The target is a helix-turn-helix domain-containing protein from Streptococcus.

Target sequence: MNFFYEVKAKEWLSIIINDYYSQQKEKKINPDDNQALDNVKHYINDHLTTTIPQDLLAKIAMMSKTKLKNLFKFKYNMTITEYIQEQRMNLAEHLLTTTQLEIKEVANAVGYKSHSRFSSLFKKYIGVYPHELKKQTTLLSTRLPCDTCCNQTCQLQNNS

Starting nanobody, numbered sequentially rather than by an antibody scheme: QVQLVESGGGLVQAGGSLRLSCAASGRTSSILSMGWFRQAPGKERDIVAAIVLGRPVTYYADSVKGRFTISRDNAKNTVYLQMNSLKPEDTAVYYCNAYGGNPRTGRTYDSWGQGTQVTVSS

Predicted starting complex, target first:
């Protein structure tokens, strides 16, 4: 119960801190390169569940693959591959908490055919296995924002 | 950061149809899915339908399968809910939802519209 809210509070602080550092790094990158990184991020989000070749991203950014990888890592403090995986796991968590889709259906929806690989990545990025999140969400109705609602603990152990 | 505007609600007789629209504006490049929720008086807000962007995967609550269709306008950040064969139990405030996330942090964003009333008379 309480550890769930403690994990979520730490995640909120991490979000605020990381947003601040990302904004400071954006000031150190020329405006055209910042726009290109934004275009790459937009393409990834629009095609999240598909195969995304890094050569294509470099073309979208009008950069070499090496420059793109270095700038992306610099600005966002993660690799492009890590970003894609984390965004997929965030979407999977959302689907598991808001729908009645089965775990296999969620895995397929976010681009994974292997349930085992999906579950491992989900644990890595969210902090619990998908079945643990689904069981806890069924017992806890916390979809409405209520920061004073302390009766339940959910899978707020995500790091994305 | 993302603003959602619903339209298309109203009063309709049982068996009739309505089409809800939800236009997203603002920082829409981070949106990963959009959907519709509804809340009847005295009940919790429940999901009706959702669409995952990219590979268009759709989800429907069992109570609306076969009657409701969610779709997205490819040229706009707009989703639609086509509601056919409406029943009195579909009466509720319908809310649009957009879900997205930040690249590094694990924090998710849910954006909500103000809601549009759908009333189905017997």
């Amino acid at each position: 119960m309480n550890f769930f809210y403690e994990v979520k509070a730490k995640e909120w602080l991490s979000i605020i801190i990381n947003d601040y550092y990302s904004q400071q790094k954006e000031k150190k990158i020329n405006p055209d390169d910042n726009q290109a990184l934004d275009n790459v991020k937009h393409y990834i989000n629009d095609h999240l569940t598909t195969t995304i070749p890094q050569d294509l991203l470099a073309k979208i950014a009008m950069m070499s693959k090496t420059k793109l990888k270095n700038l992306f890592k610099f600005k966002y403090n993660m690799t492009i591959t890590e970003y894609i995986q984390e965004q997929r796991m965030n979407l999977a968590e959302h689907l598991l908490t808001t729908t009645q889709l089965e775990i296999k259906e969620v895995a397929n929806a976010v681009g994974y055919k292997s349930h085992s690989r999906f579950s491992s990545l989900f644990k890595k990025y969210i902090g619990v296995y998908p079945h643990e999140l689904k069981k806890q969400t069924t017992l806890l109705s916390t979809r409405l924002p209520c920061d004073t609602c302390c009766n339940q603990t959910c899978q707020l152990q995500n790091n994305s | 950061q993302v603003q959602l505007v619903e339209s298309g609600g109203g009063l309709v007789q049982a068996g009739g149809s309505l089409r809800l629209s939800c236009a997203a504006s603002g920082r829409t490049s981070s949106i990963l899915s959009m959907g519709w929720f509804r809340q009847a008086p005295g009940k919790e807000r429940d999901i009706v339908a959702a669409i995952v962007l990219g590979r268009p995967v759709t989800y429907y609550a069992d109570s609306v399968k076969g009657r409701f269709t969610i779709s997205r306008d490819n040229a706009k950040n707009t989703v639609y809910l086509q509601m056919n064969s409406l029943k009195p139990e579909d009466t509720a405030v319908y809310y649009c939802n957009a879900y997205g996330g930040n690249p590094r942090t694990g924090r998710t964003y849910d954006s909500w519209g103000q809601g549009t009333q759908v009333t189905v008379s017997s």

All structures and binding outcomes here were predicted computationally, and none has been measured.

## Trial 1: R104E

Arg104, in the binder's CDR3, rested against target residues Asn77 and Met78. The R104E variant was predicted to bind more tightly than the starting design and became the incumbent. The binder shifted, leaving Glu104 just grazing the target's Ser22, a contact too slight to explain the gain.

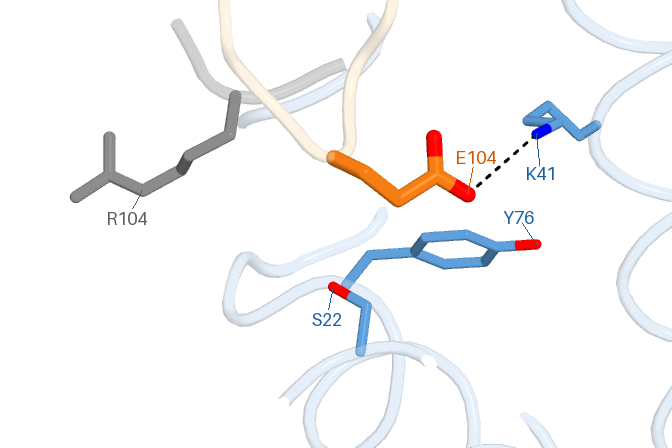
R104E with the old binder laid onto the new pose, showing the old side chain in gray, the new in orange, and target residues Ser22, Lys41 and Tyr76 in blue. These views use one predicted model apiece and draw its polar contacts as dashes; only those that persist from model to model count as bonds in the text.

## Trial 2: V52L and G54M

In CDR2, Val52 packed against the target's Leu95, while Gly54 brushed its Asp46 and Thr49. For V52L with G54M, predicted binding was far lower than the incumbent's. No reliable pose emerged. Added bulk may have crowded the loop, though either edit could be responsible.

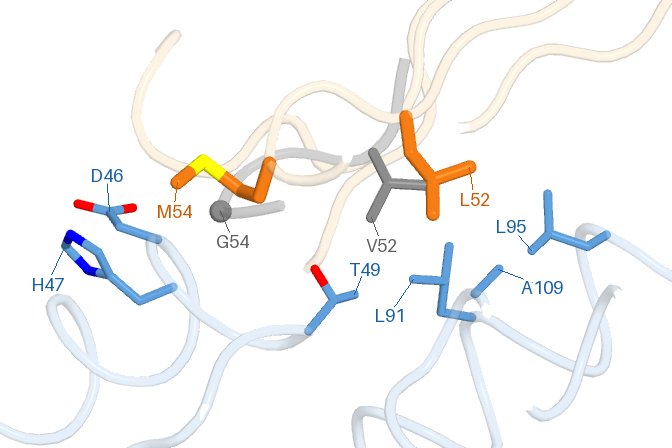
V52L and G54M with target residues Asp46, Thr49 and Leu95.

## Trial 3: Y99P

Tyr99 in CDR3 lay against the target's helical Asn90, Leu91 and His94, and hydrogen-bonded to the Asn90 backbone. Incorporating Y99P was expected to reduce affinity sharply. The variant could not be placed with confidence, perhaps because proline both removes the aromatic surface and constrains the backbone.

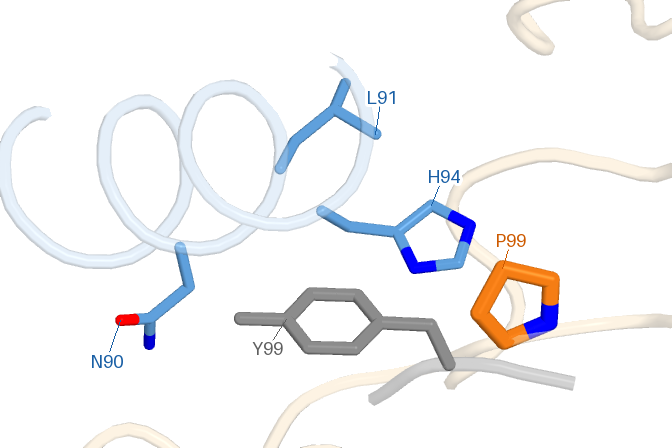
Y99P with target residues Asn90, Leu91 and His94.

## Trial 4: R55K

Arg55 in CDR2 hydrogen-bonded to the target backbone at Thr49 and Asn108 and touched Thr49 and Ala109. The takeaway for R55K was that predicted binding held steady, so the incumbent stayed. In a shifted pose, lysine still bonded with Thr49 and Asn108, suggesting that one long, positive side chain could stand in for another.

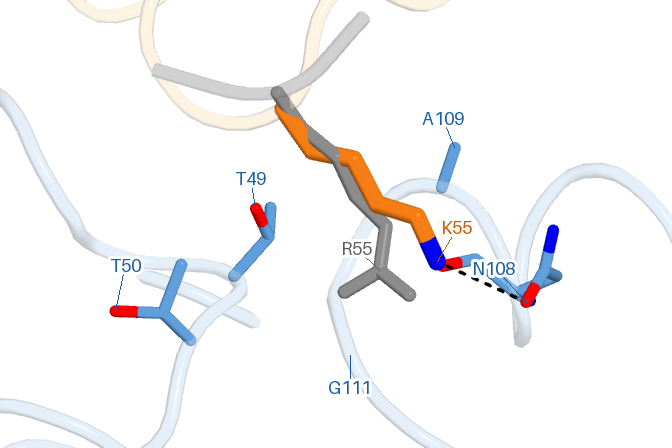
R55K with target residues Thr49, Asn108 and Ala109.

## Trial 5: T108H

Thr108 in CDR3 leaned on the target's Asn90. The T108H variant was expected to bind about as well as the incumbent and was not kept. The pose moved, but histidine met the same residue, its ring apparently adding little.

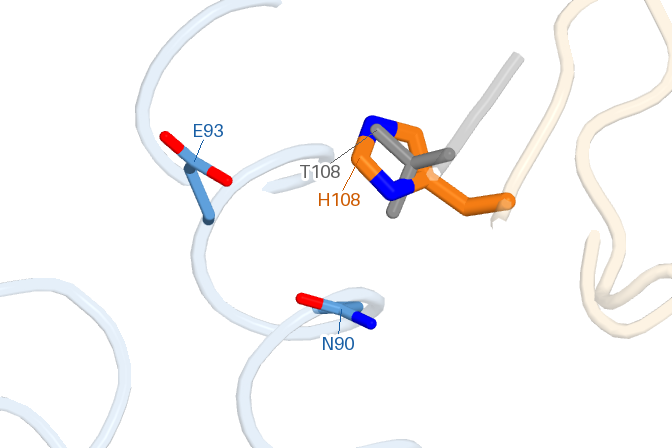
T108H with target residues Asn90 and Glu93.

## Trial 6: Y59I

Tyr59 in CDR2 lay along the target loop of Thr99, Gln100 and Leu101, hydrogen-bonding to the Gln100 backbone. For Y59I, computed binding was far lower. There was no dependable pose, plausibly because isoleucine offers neither a flat ring nor a side-chain hydrogen bond.

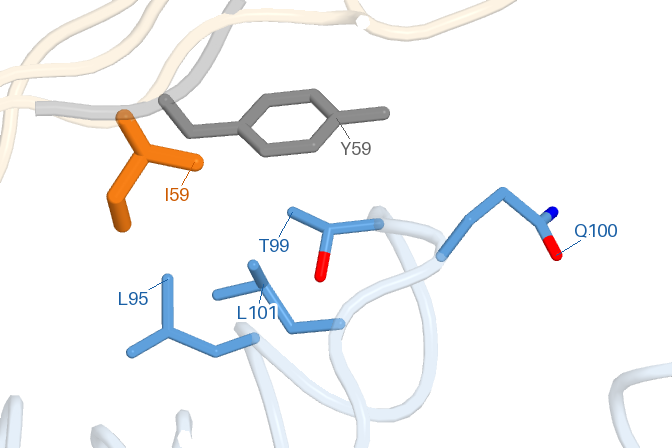
Y59I with target residues Thr99, Gln100 and Leu101.

## Trial 7: R55G and Y99F

The binder's Arg55 bonded to the target backbone at Thr49 and Asn108, and its Tyr99 did so at Asn90. Incorporating R55G and Y99F was predicted to boost affinity greatly, and the pair joined the incumbent.

Gly55 only skimmed the target's Thr49, while Phe99 lost the hydrogen bond but stayed against Asn90, Leu91 and His94. As the binder resettled, its Ser29 gained a hydrogen bond to the target's Asp38, and its Leu32 met Asn45 and Gln87. Better seating may have outweighed the lost bonds, though this trial could not separate the edits.

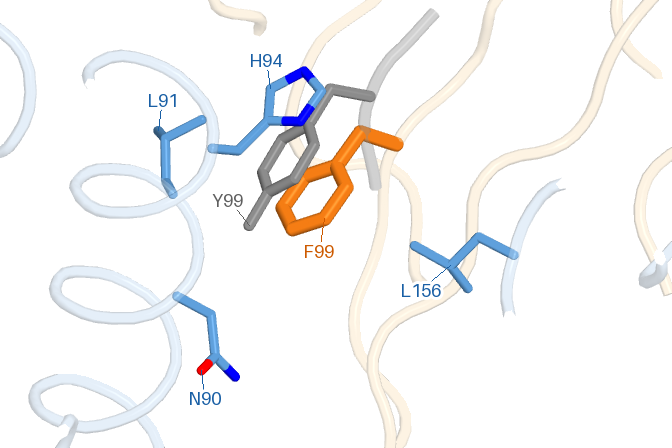
Y99F with target residues Asn90, Leu91 and His94.

## Trial 8: T28I

Thr28 in CDR1 made only glancing contact with the target's His42. The takeaway for T28I was steady predicted binding, and threonine stayed. Isoleucine found no consistent partner, suggesting that this position contributed little.

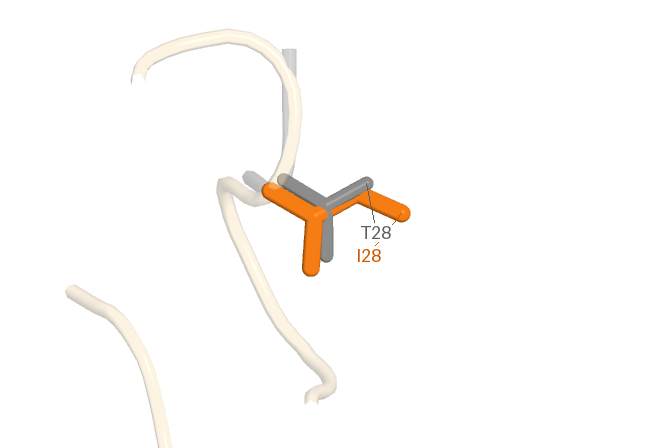
T28I, with no target residue near enough to draw.

## Trial 9: F99R and Y109T

In CDR3, Phe99 covered the target's Asn90, Leu91 and His94, whereas Tyr109 had no lasting target contact. The variant with F99R and Y109T was predicted to bind far less tightly than the incumbent. It gave no trustworthy pose. Trading the ring at 99 for a charge is a plausible cause, but Tyr109 might also have supported the loop.

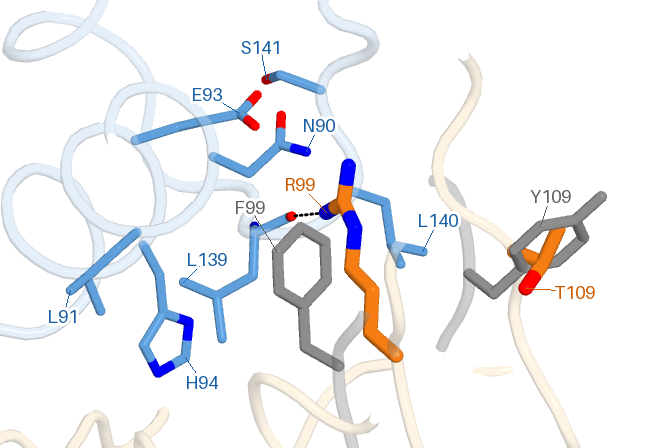
F99R and Y109T with target residues including Asn90, His94 and Leu140.

## Trial 10: V57F

Val57 in CDR2 touched the target's Ala109. For V57F, predicted binding was higher, making this the new incumbent. Phenylalanine reached the target's Leu101 as well as Ala109, probably covering this nonpolar patch more fully.

The pose also adjusted. The binder's Leu32 and Gly54 gained packing and a backbone hydrogen bond, respectively, with the target's Leu48, and its Gly101 bonded to Gln87. In exchange, binder residues Ser29, Val52 and Tyr59 gave up the Asp38 bond, Leu95 contact and Gln100 packing.

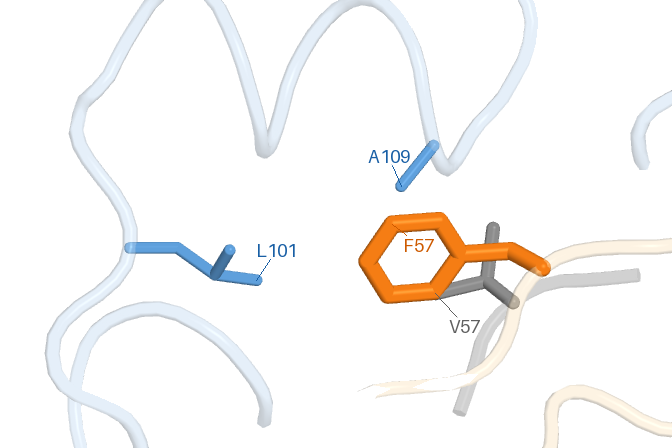
V57F with target residues Leu101 and Ala109.

## Trial 11: Y59D

The binder's Tyr59 now touched the target's Thr99 and Leu101 and still bonded to the Gln100 backbone. Incorporating Y59D was expected to reduce affinity, so tyrosine stayed. Aspartate kept those contacts, but the pose changed. Although the binder's Val52 regained Leu95, its Phe37 left Thr98 and its Gly54 lost backbone pairing with Leu48 and Thr49. The shorter side chain may have held its partners at the expense of the wider fit.

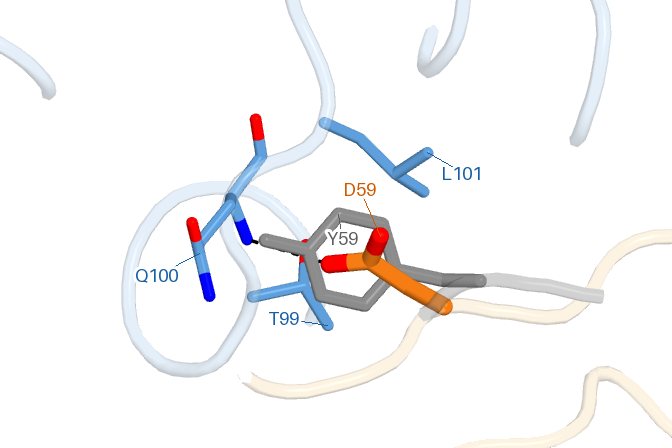
Y59D with target residues Thr99, Gln100 and Leu101.

## Trial 12: T108V

The binder's Thr108 still sat against the target's Asn90. The takeaway for T108V was little change in modelled binding, and the incumbent stood. Similarly shaped valine kept that contact and added the target's Asn158, so the threonine hydroxyl seemed dispensable.

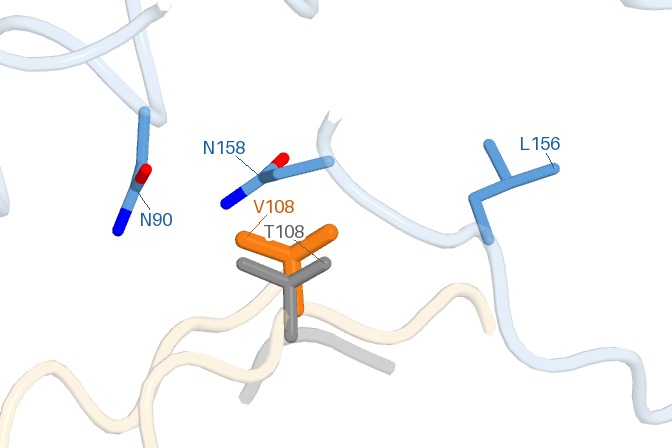
T108V with target residues Asn90, Leu156 and Asn158.

## Trial 13: L53R

Leu53 in CDR2 scarcely reached the target's Asp46. The L53R variant was predicted to bind about as well as the incumbent and was set aside. Arginine formed a salt bridge with Asp46, but the cost of taking both charges out of water may have cancelled the benefit.

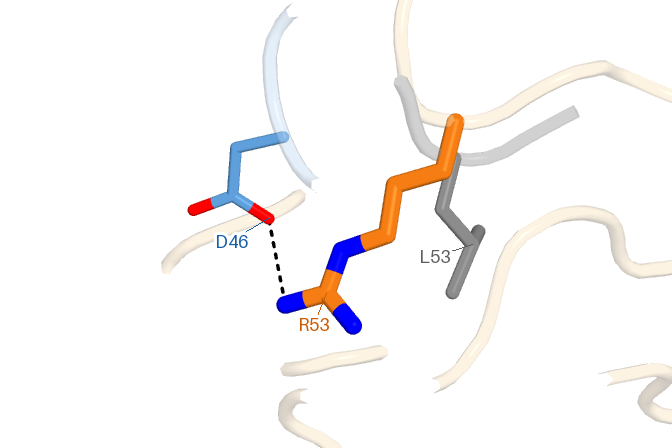
L53R with target residue Asp46.

## Trial 14: F99Y

The binder's Phe99, resting on the target's Asn90 and His94, was changed back to tyrosine. For F99Y, predicted binding was steady, and phenylalanine remained. The bond to the Asn90 backbone returned, and the binder's Glu44 met the target's Thr142. Either ring evidently served, which points to R55G as the likelier source of the gain in trial 7.

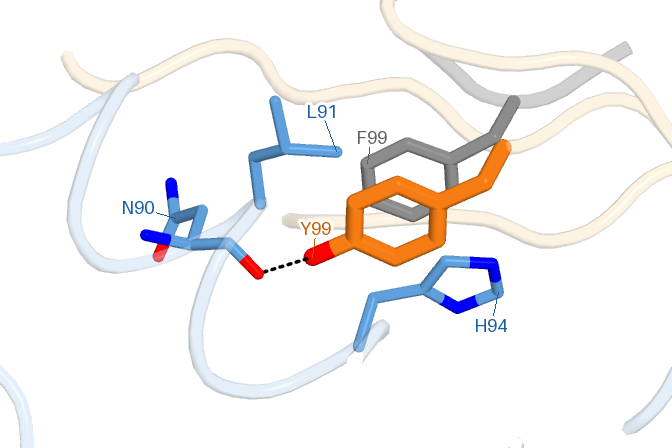
F99Y with target residues Asn90, Leu91 and His94.

## Trial 15: G55R and P103E

Gly55 in CDR2 lightly touched the target's Thr49 and Thr50, while Pro103 in CDR3 nestled among its Met78, Tyr83, Glu86 and Gln87. Incorporating G55R and P103E was predicted to reduce affinity, and neither was kept.

Arg55 bonded with the target's Thr49 and Asn108, and Glu103 exchanged proline's contacts for a salt bridge to Lys41. In the altered pose, the binder's Gly54 bonded to Asp46 in place of Leu48 and Thr49. Disturbing either loop could account for the decline.

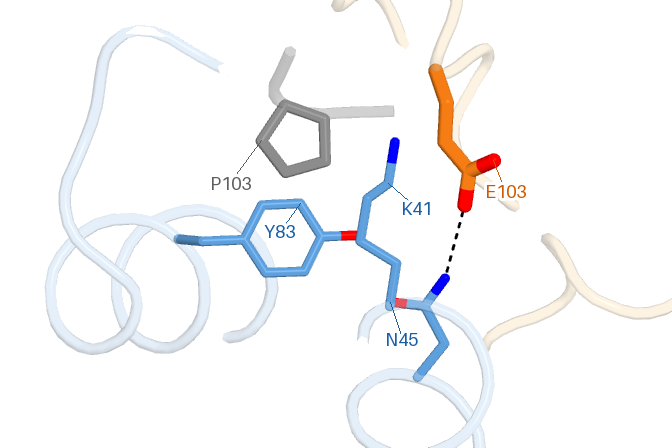
P103E with target residues Lys41, Asn45 and Tyr83, the old binder laid onto the new pose.

## Trial 16: D110Y

Asp110 in CDR3 just brushed the target's His94. The takeaway for D110Y was that computed binding held level, leaving the incumbent in place. Tyrosine hydrogen-bonded to His94 and packed against it and the target's Leu156. These contacts do not explain the lack of improvement.

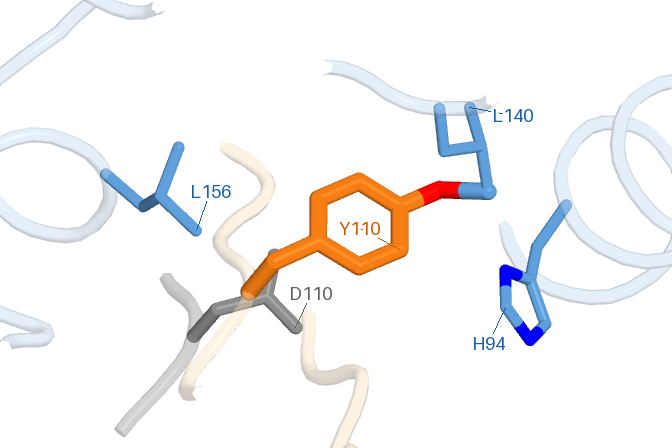
D110Y with target residues His94, Leu140 and Leu156.

## Trial 17: G54W and F99T

The binder's Gly54 paired backbone to backbone with the target's Leu48 and Thr49, and its Phe99 lay on Asn90 and His94. The variant with G54W and F99T was expected to bind far less tightly than the incumbent. No convincing pose was found. Tryptophan may have blocked the close backbone approach, threonine may have left the helix uncovered, or both.

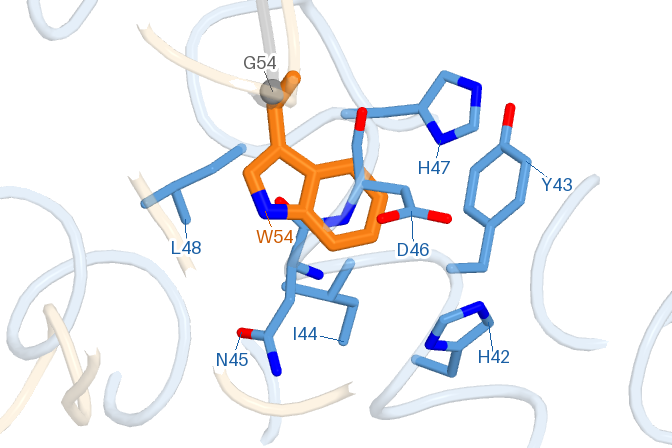
G54W laid onto the earlier design's pose, with target residues His42 through Leu48.

## Trial 18: P56T and F99T

Pro56 in CDR2 grazed the target's Thr49, while Phe99 in CDR3 contacted its Asn90 and His94. For P56T with F99T, predicted binding was far lower. The binder could not be positioned reliably. Loss of the ring would fit the other results at 99, although replacing proline might also have loosened CDR2.

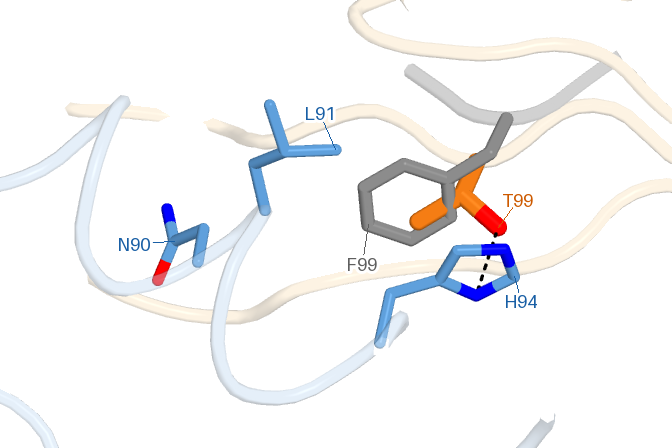
F99T with target residues Asn90, Leu91 and His94.

## What this target wants

The best design carried R104E, R55G, Y99F and V57F, and was predicted to bind far better than the start, with a confidently modelled interface.

Final sequence: QVQLVESGGGLVQAGGSLRLSCAASGRTSSILSMGWFRQAPGKERDIVAAIVLGGPFTYYADSVKGRFTISRDNAKNTVYLQMNSLKPEDTAVYYCNAFGGNPETGRTYDSWGQGTQVTVSS

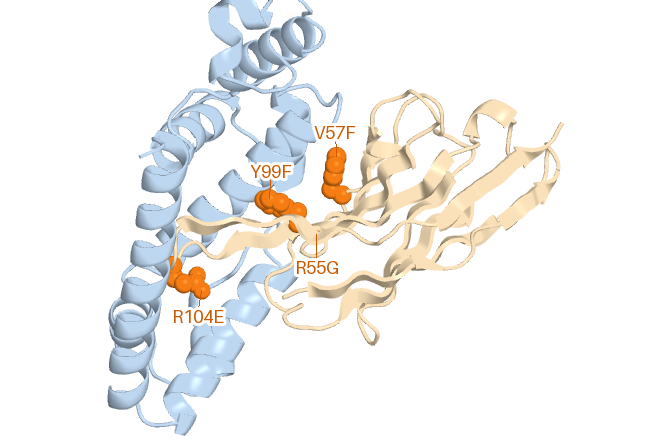
The final complex, with the target in pale blue, the binder in pale orange and side chains that differ from the start as orange spheres.

The predictions favor aromatic side chains at three binder positions: phenylalanine or tyrosine at 99 against the target's Asn90 and His94, tyrosine at 59 along its Thr99 to Leu101 loop, and phenylalanine at 57 over its Leu101 and Ala109.

They also appear to favor glycines at binder positions 54 and 55, where CDR2 meets the target backbone at Leu48 and Thr49, and proline at 103 against the target's Met78 and Tyr83, though this evidence came from paired edits. Glutamate was preferred to arginine at 104, and in the final pose it formed a salt bridge with the target's Lys41. The binder's Ser29, Leu32, Phe37 and Ile47 supplied further contacts but were never varied.

The changes to avoid, on these predictions, are removing the rings at 59 or 99 and probably adding bulk at 54. Extra contacts at 53, 108 and 110 brought no clear benefit, whereas every predicted improvement came with a shift in how the whole binder sat.